# Mutating a nanobody against an algal ubiquitin-like domain

The target is a ubiquitin-like domain-containing protein from the green algal order Chlamydomonadales, and the sequence shown may be just one domain of it. The modelled binding site covers a face of its beta sheet and the neighbouring loops.

Target sequence: MDEGESINVRFRHAAGDLGPFAFSEASSVQVLKDKVFAEWPKDGLWSKEPPSQPADVRLIISGKFLDSAKQLKEYKRDMGEVKPDTVVTMLVHIRPQPAPTKQQGTQTPQKQEQKGCGCIIC

Starting nanobody (VHH) sequence: QVQLQESGGGLVQPGGSLRLSCAASGSISSFYLVGWYRQPPGKQREWVATIFSYGTLLYADSVKGRFAISRDNAKNTVYLQMNDLKPEDTAVYYCNALEGSDSSWGQGTQVTVSS

All structures and outcomes here are computed predictions, with no laboratory measurement behind them. Residues are numbered sequentially along each chain, not by an antibody scheme. Each design adds a mutation to the working design, meaning the best so far, and is compared with it.

## The tip of CDR2

Should S53A, in the binder's CDR2 loop, be avoided?

Result: No, it boosts predicted binding and is carried forward. Neither Ser53 nor Ala53 stays in contact with the target, so the contacts do not explain the gain.

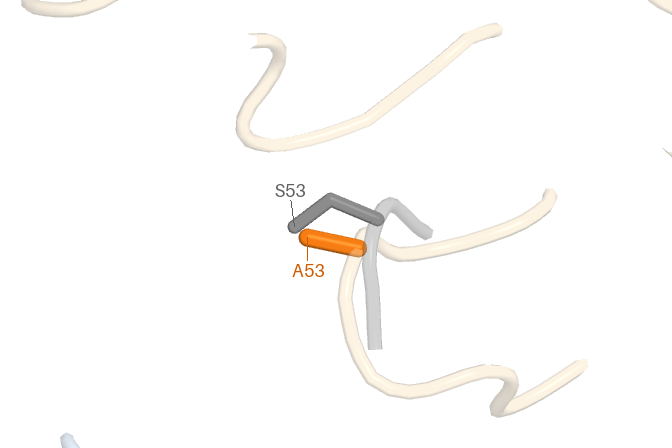
Close-up of S53A, with the old side chain gray and the new one orange; target residues, blue in these close-ups, are too distant to appear here. Throughout, dashed lines are the polar contacts of just the one model drawn; the text goes by what most predictions agree on, which may be fewer bonds.

Is the Y54I design worse at binding than the working design?

Result: No, they are predicted to be comparable, and Tyr54 stays. The binder's tyrosine rests against target His93 and Pro96, whereas isoleucine makes no lasting contact. Losing that packing costs so little that the ring probably contributes little.

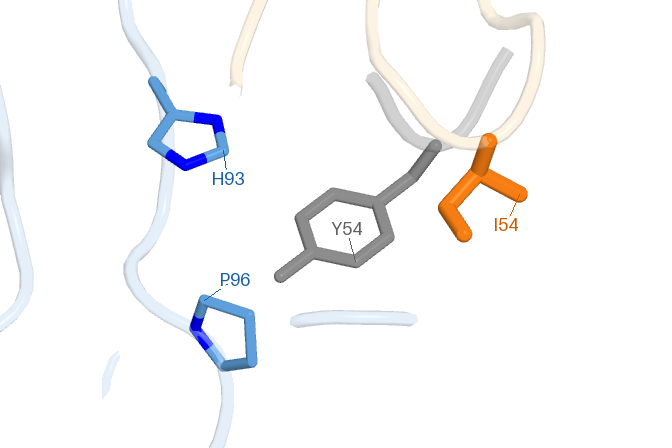
Close-up of Y54I with target His93 and Pro96.

## CDR3 and the target's Gly63 loop

In which direction does N96H push binding?

Result: Downward, in the prediction, so Asn96 is kept. The binder's asparagine lies against target Gly63. Histidine keeps that contact and adds a hydrogen bond to the glycine's backbone, but binder Leu33 comes away from target Ile60. The new bond may be worth less than the lost hydrophobic packing.

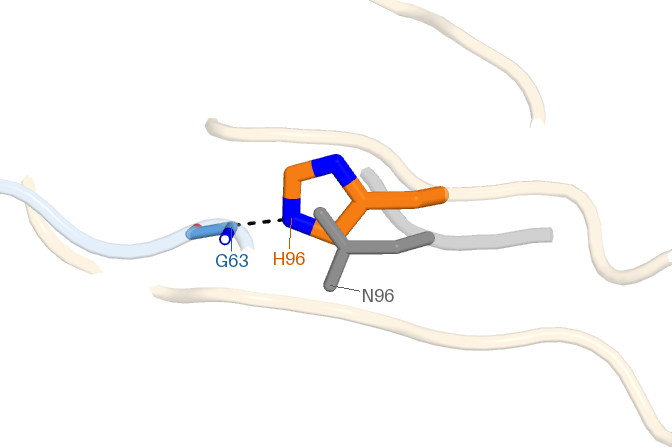
Close-up of N96H with target Gly63.

Would S103T hurt how this binder sticks to the target?

Result: No, it is expected to help, and it joins the working design. Binder Ser103 hydrogen-bonds to the backbone of target Gly63. Threonine preserves the bond and, being a methyl group larger, also presses against the glycine, which has no side chain to keep neighbours away.

Elsewhere, binder Trp47 reaches target Thr89, and binder Asn96 bonds to the backbone of target Ser62. Binder Phe52 trades target His93 for Leu91, while binder Tyr54 leaves target Pro96. The gain may reflect both a closer fit at the loop and these wider adjustments.

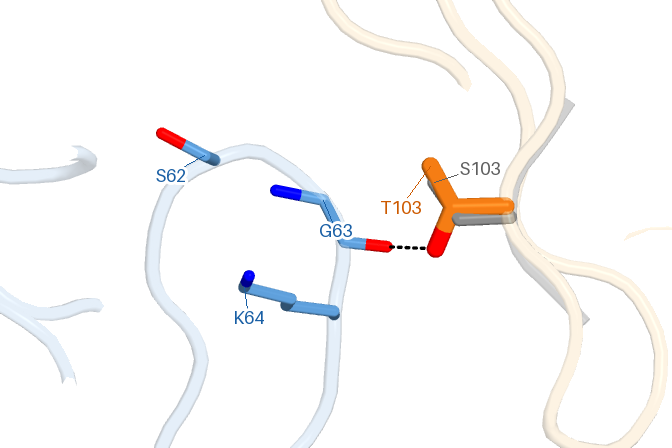
Close-up of S103T with target Ser62, Gly63 and Lys64.

## The patch around target Ile60 and Phe65

Does the Y32S design, mutated in CDR1, bind less or more avidly than the working design?

Result: Far less avidly, by prediction, and it is set aside. Binder Tyr32 packs against target Phe65 and His93 and hydrogen-bonds to the histidine. Serine also has a hydroxyl but appears too short to reach, and it holds no stable contact. The binder shifts, losing the contacts of its Trp47, Phe52 and Asn96 with target Thr89, Leu91 and Ser62, respectively. New packing at target Gly63 and Pro96 evidently does not compensate.

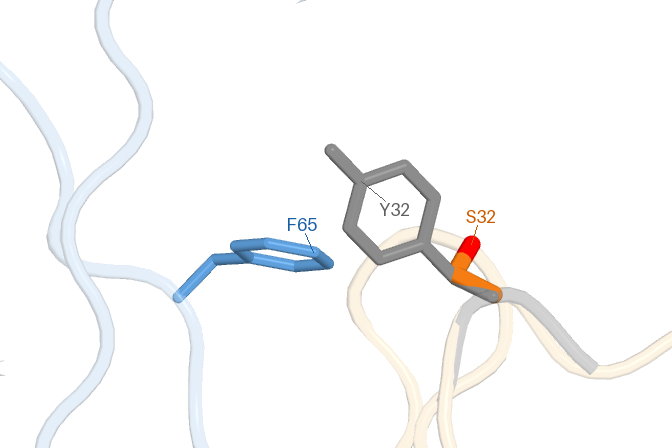
Close-up of Y32S with target Phe65, the old binder laid onto the new pose.

If the F52Y design were built, would it beat the working design at binding?

Result: Probably not; it is predicted to fall far short, so Phe52 remains. This CDR2 ring sits on target Ile60 and Leu91, but tyrosine leaves them for His93. Its added hydroxyl may be unwelcome on such a nonpolar surface. Target His93 also loses its hydrogen bond with binder Tyr32 and its packing with binder Tyr54, so a small addition disturbs the neighbours too.

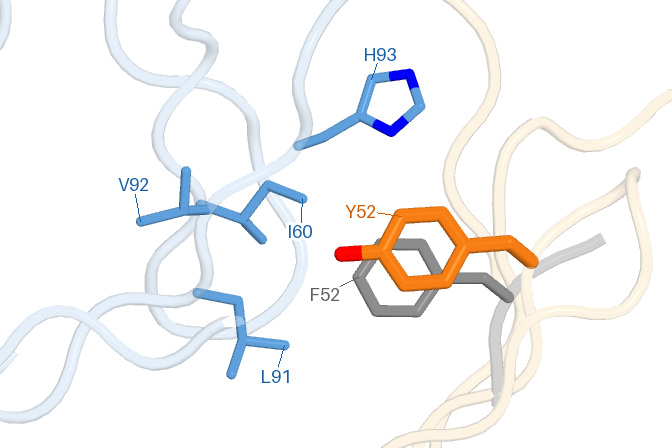
Close-up of F52Y with target Ile60, Leu91, Val92 and His93.

Should L33T, in CDR1, be avoided?

Result: Yes, predicted binding drops sharply, and Leu33 is retained. The binder's leucine makes a hydrophobic contact with target Ile60, while the shorter, more polar threonine only grazes Ile60 and Phe65. Next door, binder Tyr32 loses its hold on target Phe65 and His93. Leucine therefore seems both to cover the patch and to help position the tyrosine.

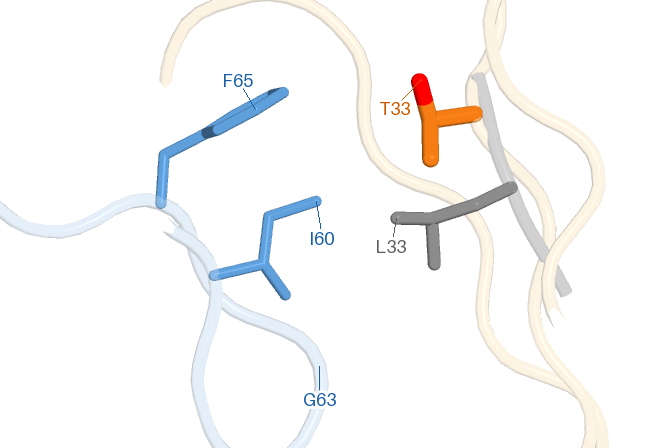
Close-up of L33T with target Ile60, Gly63 and Phe65.

Is the L98F design, mutated in CDR3, worse at binding than the working design?

Result: Yes, it is computed to be much worse and is dropped. Like binder Leu98, phenylalanine lies against target Gly63, Lys64 and Phe65. The changes are elsewhere: although some new contacts form, binder Leu33, Trp47 and Thr50 separate from target Ile60, Thr89 and Leu91, respectively. The bulkier ring may lever the binder away from the sheet.

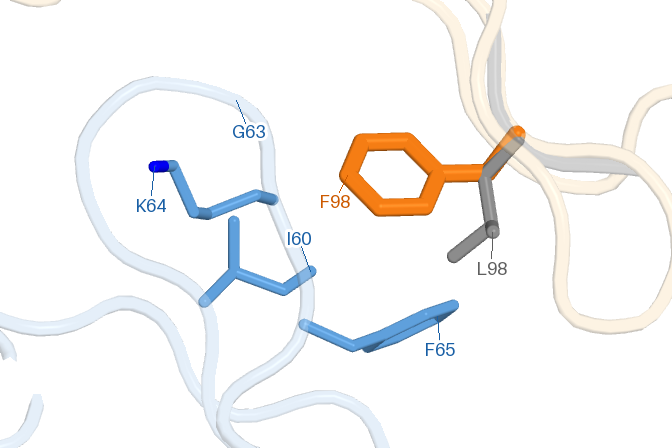
Close-up of L98F with target Ile60, Gly63, Lys64 and Phe65, the old binder laid onto the new pose.

## Around target His93 and Leu91

In which direction does Y54D push binding?

Result: Upward, as modelled, and Asp54 enters the working design. Binder Tyr54 leans on target His93, whereas aspartate forms a hydrogen bond with it. Binder Phe52 also regains contact with that histidine. A carboxylate is a good acceptor for a histidine ring's NH. Since isoleucine here is neutral, the benefit probably comes from adding a polar partner more than from removing the ring.

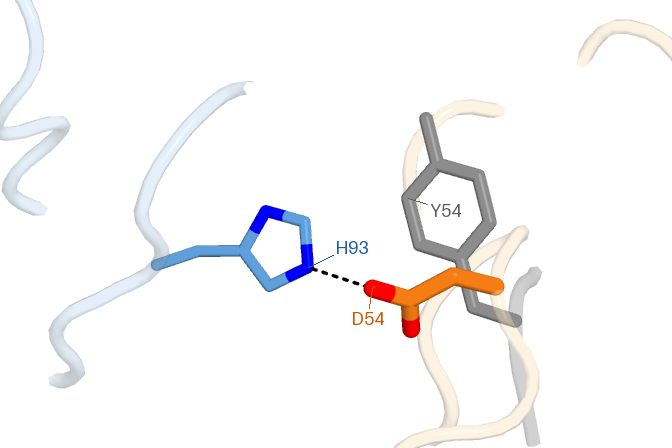
Close-up of Y54D with target His93.

Would L58S, further along CDR2, hurt how the binder sticks?

Result: Yes, it is predicted to hurt badly and is not adopted. Binder Leu58 nestles among target Arg12, His13, Ala14 and Leu91. With serine, the binder cannot be placed reliably, so its contacts are unknown. A small polar side chain would plausibly leave unfilled the space that leucine occupies.

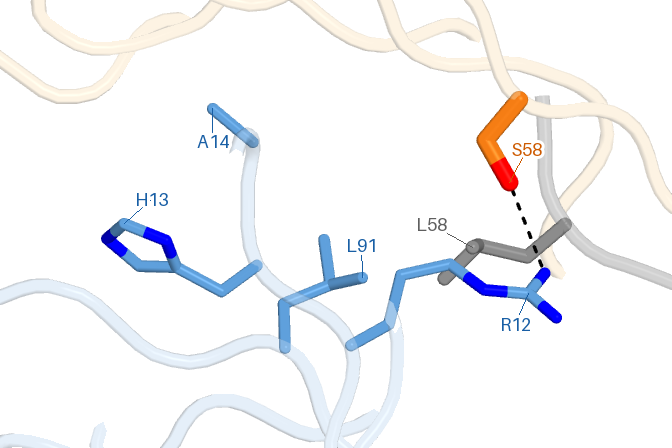
Close-up of L58S with target Arg12, His13, Ala14 and Leu91.

Does the Y32L design bind less or more avidly than the working design?

Result: Less avidly, according to the prediction, so Tyr32 stays. Leucine still meets target Phe65 but gives up the packing and hydrogen bond with His93. Binder Leu98 also loses target Lys64, though new contacts form at target Gly63 and Glu81. The setback is milder than with serine, suggesting that hydrophobic bulk does part of tyrosine's job and reaching His93 does the rest.

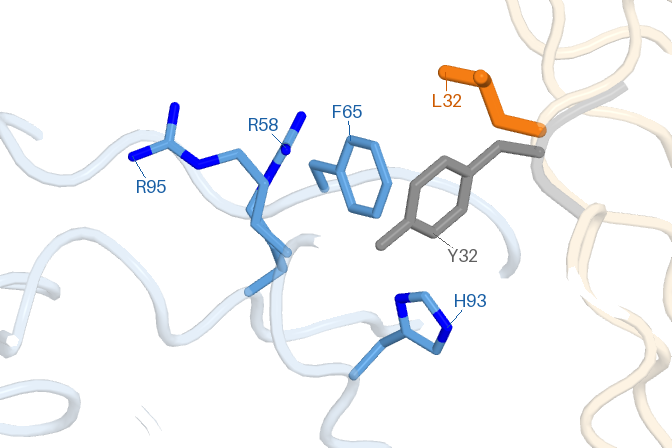
Close-up of Y32L with target Arg58, Phe65, His93 and Arg95.

Assuming the L58P design were built, would it outdo the working design?

Result: Probably not; its modelled binding falls far short, and it is discarded. Proline keeps contact with target Leu91 but loses Arg12, His13 and Ala14, although binder Thr56 now meets Ala14. Proline is nonpolar, yet its side chain curls back onto the backbone. It probably lacks leucine's reach and may also distort the local chain.

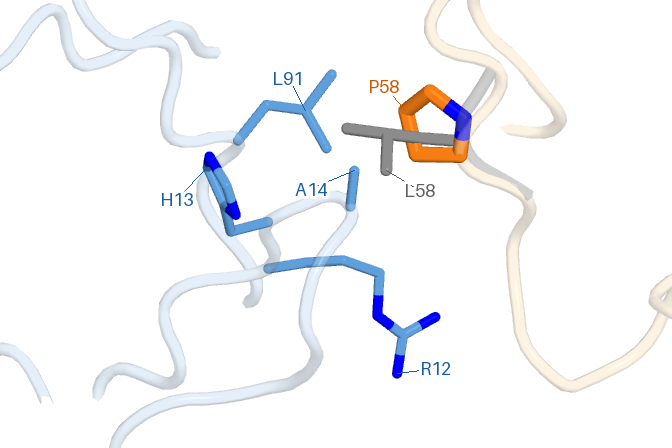
Close-up of L58P with target Arg12, His13, Ala14 and Leu91.

Should T56S, also in CDR2, be avoided?

Result: Not necessarily; it is predicted to be neutral, and the working design is unchanged. Binder Thr56 only brushes target Ala14 and His93, and serine brushes Ala14 alone. Binder Leu98 slips off target Lys64 without apparent cost. Threonine's methyl group seems to matter little at this margin of the interface.

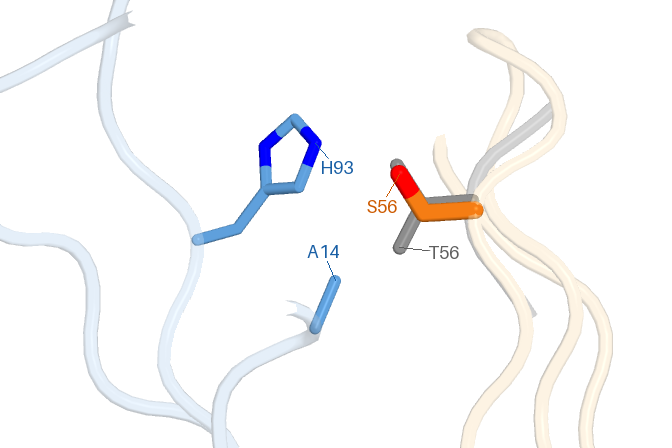
Close-up of T56S with target Ala14 and His93.

Is the L58W design worse at binding than the working design?

Result: Yes, it is predicted to be far worse, so Leu58 remains. Leucine's fit against target Arg12, His13, Ala14 and Leu91 gives way to an arrangement too uncertain to interpret. Tryptophan may simply be too large. Together with serine and proline, it suggests that this spot needs a hydrophobic side chain of a particular size and shape.

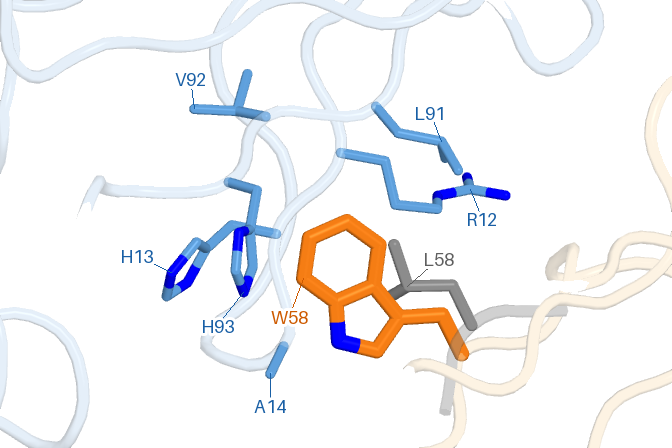
Close-up of L58W with target Arg12, His13, Ala14, Leu91, Val92 and His93.

## The target's Lys64 loop and the adjoining sheet

In which direction does L98R push binding?

Result: Steeply downward, in the prediction, and Leu98 is kept. The binder's leucine lies along target Gly63, Lys64 and Phe65, but the arginine design has no trustworthy placement. A long, positively charged side chain may be ill suited beside a lysine. As phenylalanine also fares poorly, outgrowing leucine's space could be the shared problem.

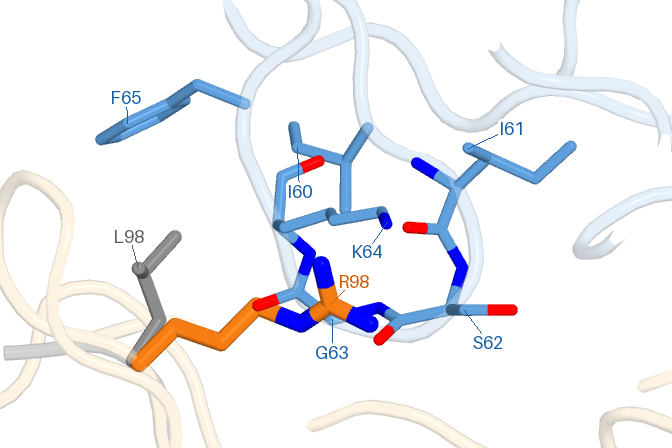
Close-up of L98R with target Ile60 through Phe65, the variant laid onto the earlier design's pose.

Would T50Q, at the start of CDR2, hurt how the binder sticks?

Result: Yes, it is expected to hurt greatly, and Thr50 stays. Both side chains touch target Leu91, but with glutamine, binder Tyr32 loses its contacts with target Phe65 and His93. The longer side chain may nudge the binder out of alignment. New contacts, including binder Leu33 with target Phe65 and binder Asn96 with the backbone of target Gly63, apparently cannot make up for this.

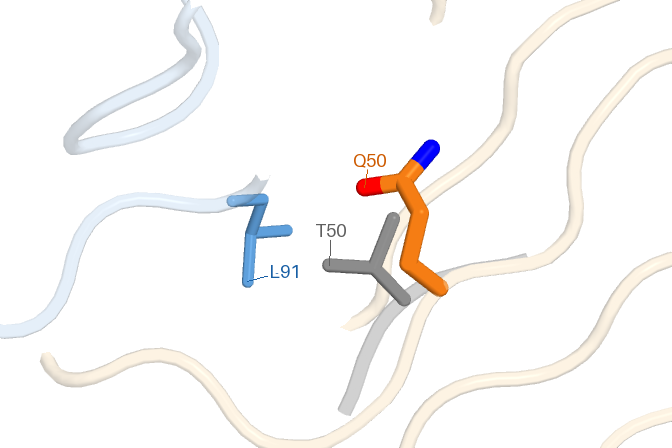
Close-up of T50Q with target Leu91.

## The interface as a whole

The best design overall is S53A/Y54D/S103T. It is predicted to bind far better than the starting nanobody, and its interface is modelled with confidence.

Final sequence: QVQLQESGGGLVQPGGSLRLSCAASGSISSFYLVGWYRQPPGKQREWVATIFADGTLLYADSVKGRFAISRDNAKNTVYLQMNDLKPEDTAVYYCNALEGSDTSWGQGTQVTVSS

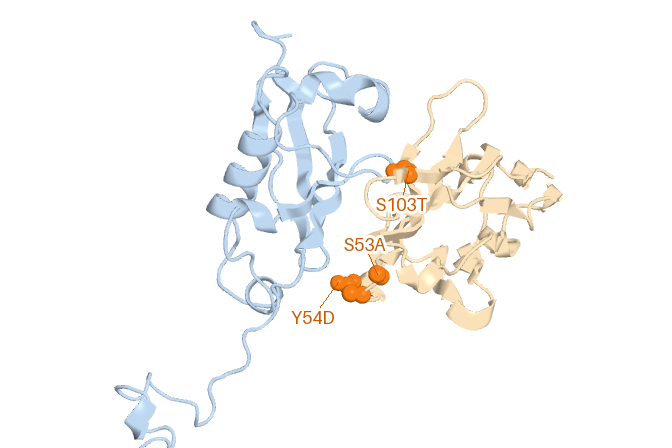
The whole final complex, with the target pale blue, the binder pale orange and the S53A/Y54D/S103T side chains as orange spheres.

The predictions favor a closely fitted, largely hydrophobic centre. Binder Leu33 and Phe52 cover target Ile60, while binder Thr50, Phe52 and Leu58 gather around target Leu91. Binder Leu98 follows the target's Gly63 to Phe65 loop. Of the side chains tried, leucine is preferred at binder positions 33, 58 and 98, a ring without a hydroxyl at 52, and compact threonine at 50. Position 32 favors tyrosine, which spans target Phe65 and His93 and bonds to the latter.

Around that centre, they favor short polar side chains on the binder: Asp54 for target His93, and Asn96 and Thr103 for the backbone of target Ser62 and Gly63. Alanine is favored at binder position 53 for reasons that remain unclear, and position 56 accepts serine or threonine. The framework adds contacts whose importance is untested, including binder Trp47 against target Arg12 and Leu91 and a salt bridge from binder Asp61 to Arg12.

The predictions argue against shrinking or enlarging the central leucines, adding polarity over target Ile60 and Leu91, or putting larger side chains at binder positions 50 and 96. They also favor judging a mutation across the whole interface, because one that keeps or adds a local contact can still dislodge binder Tyr32 or Leu33.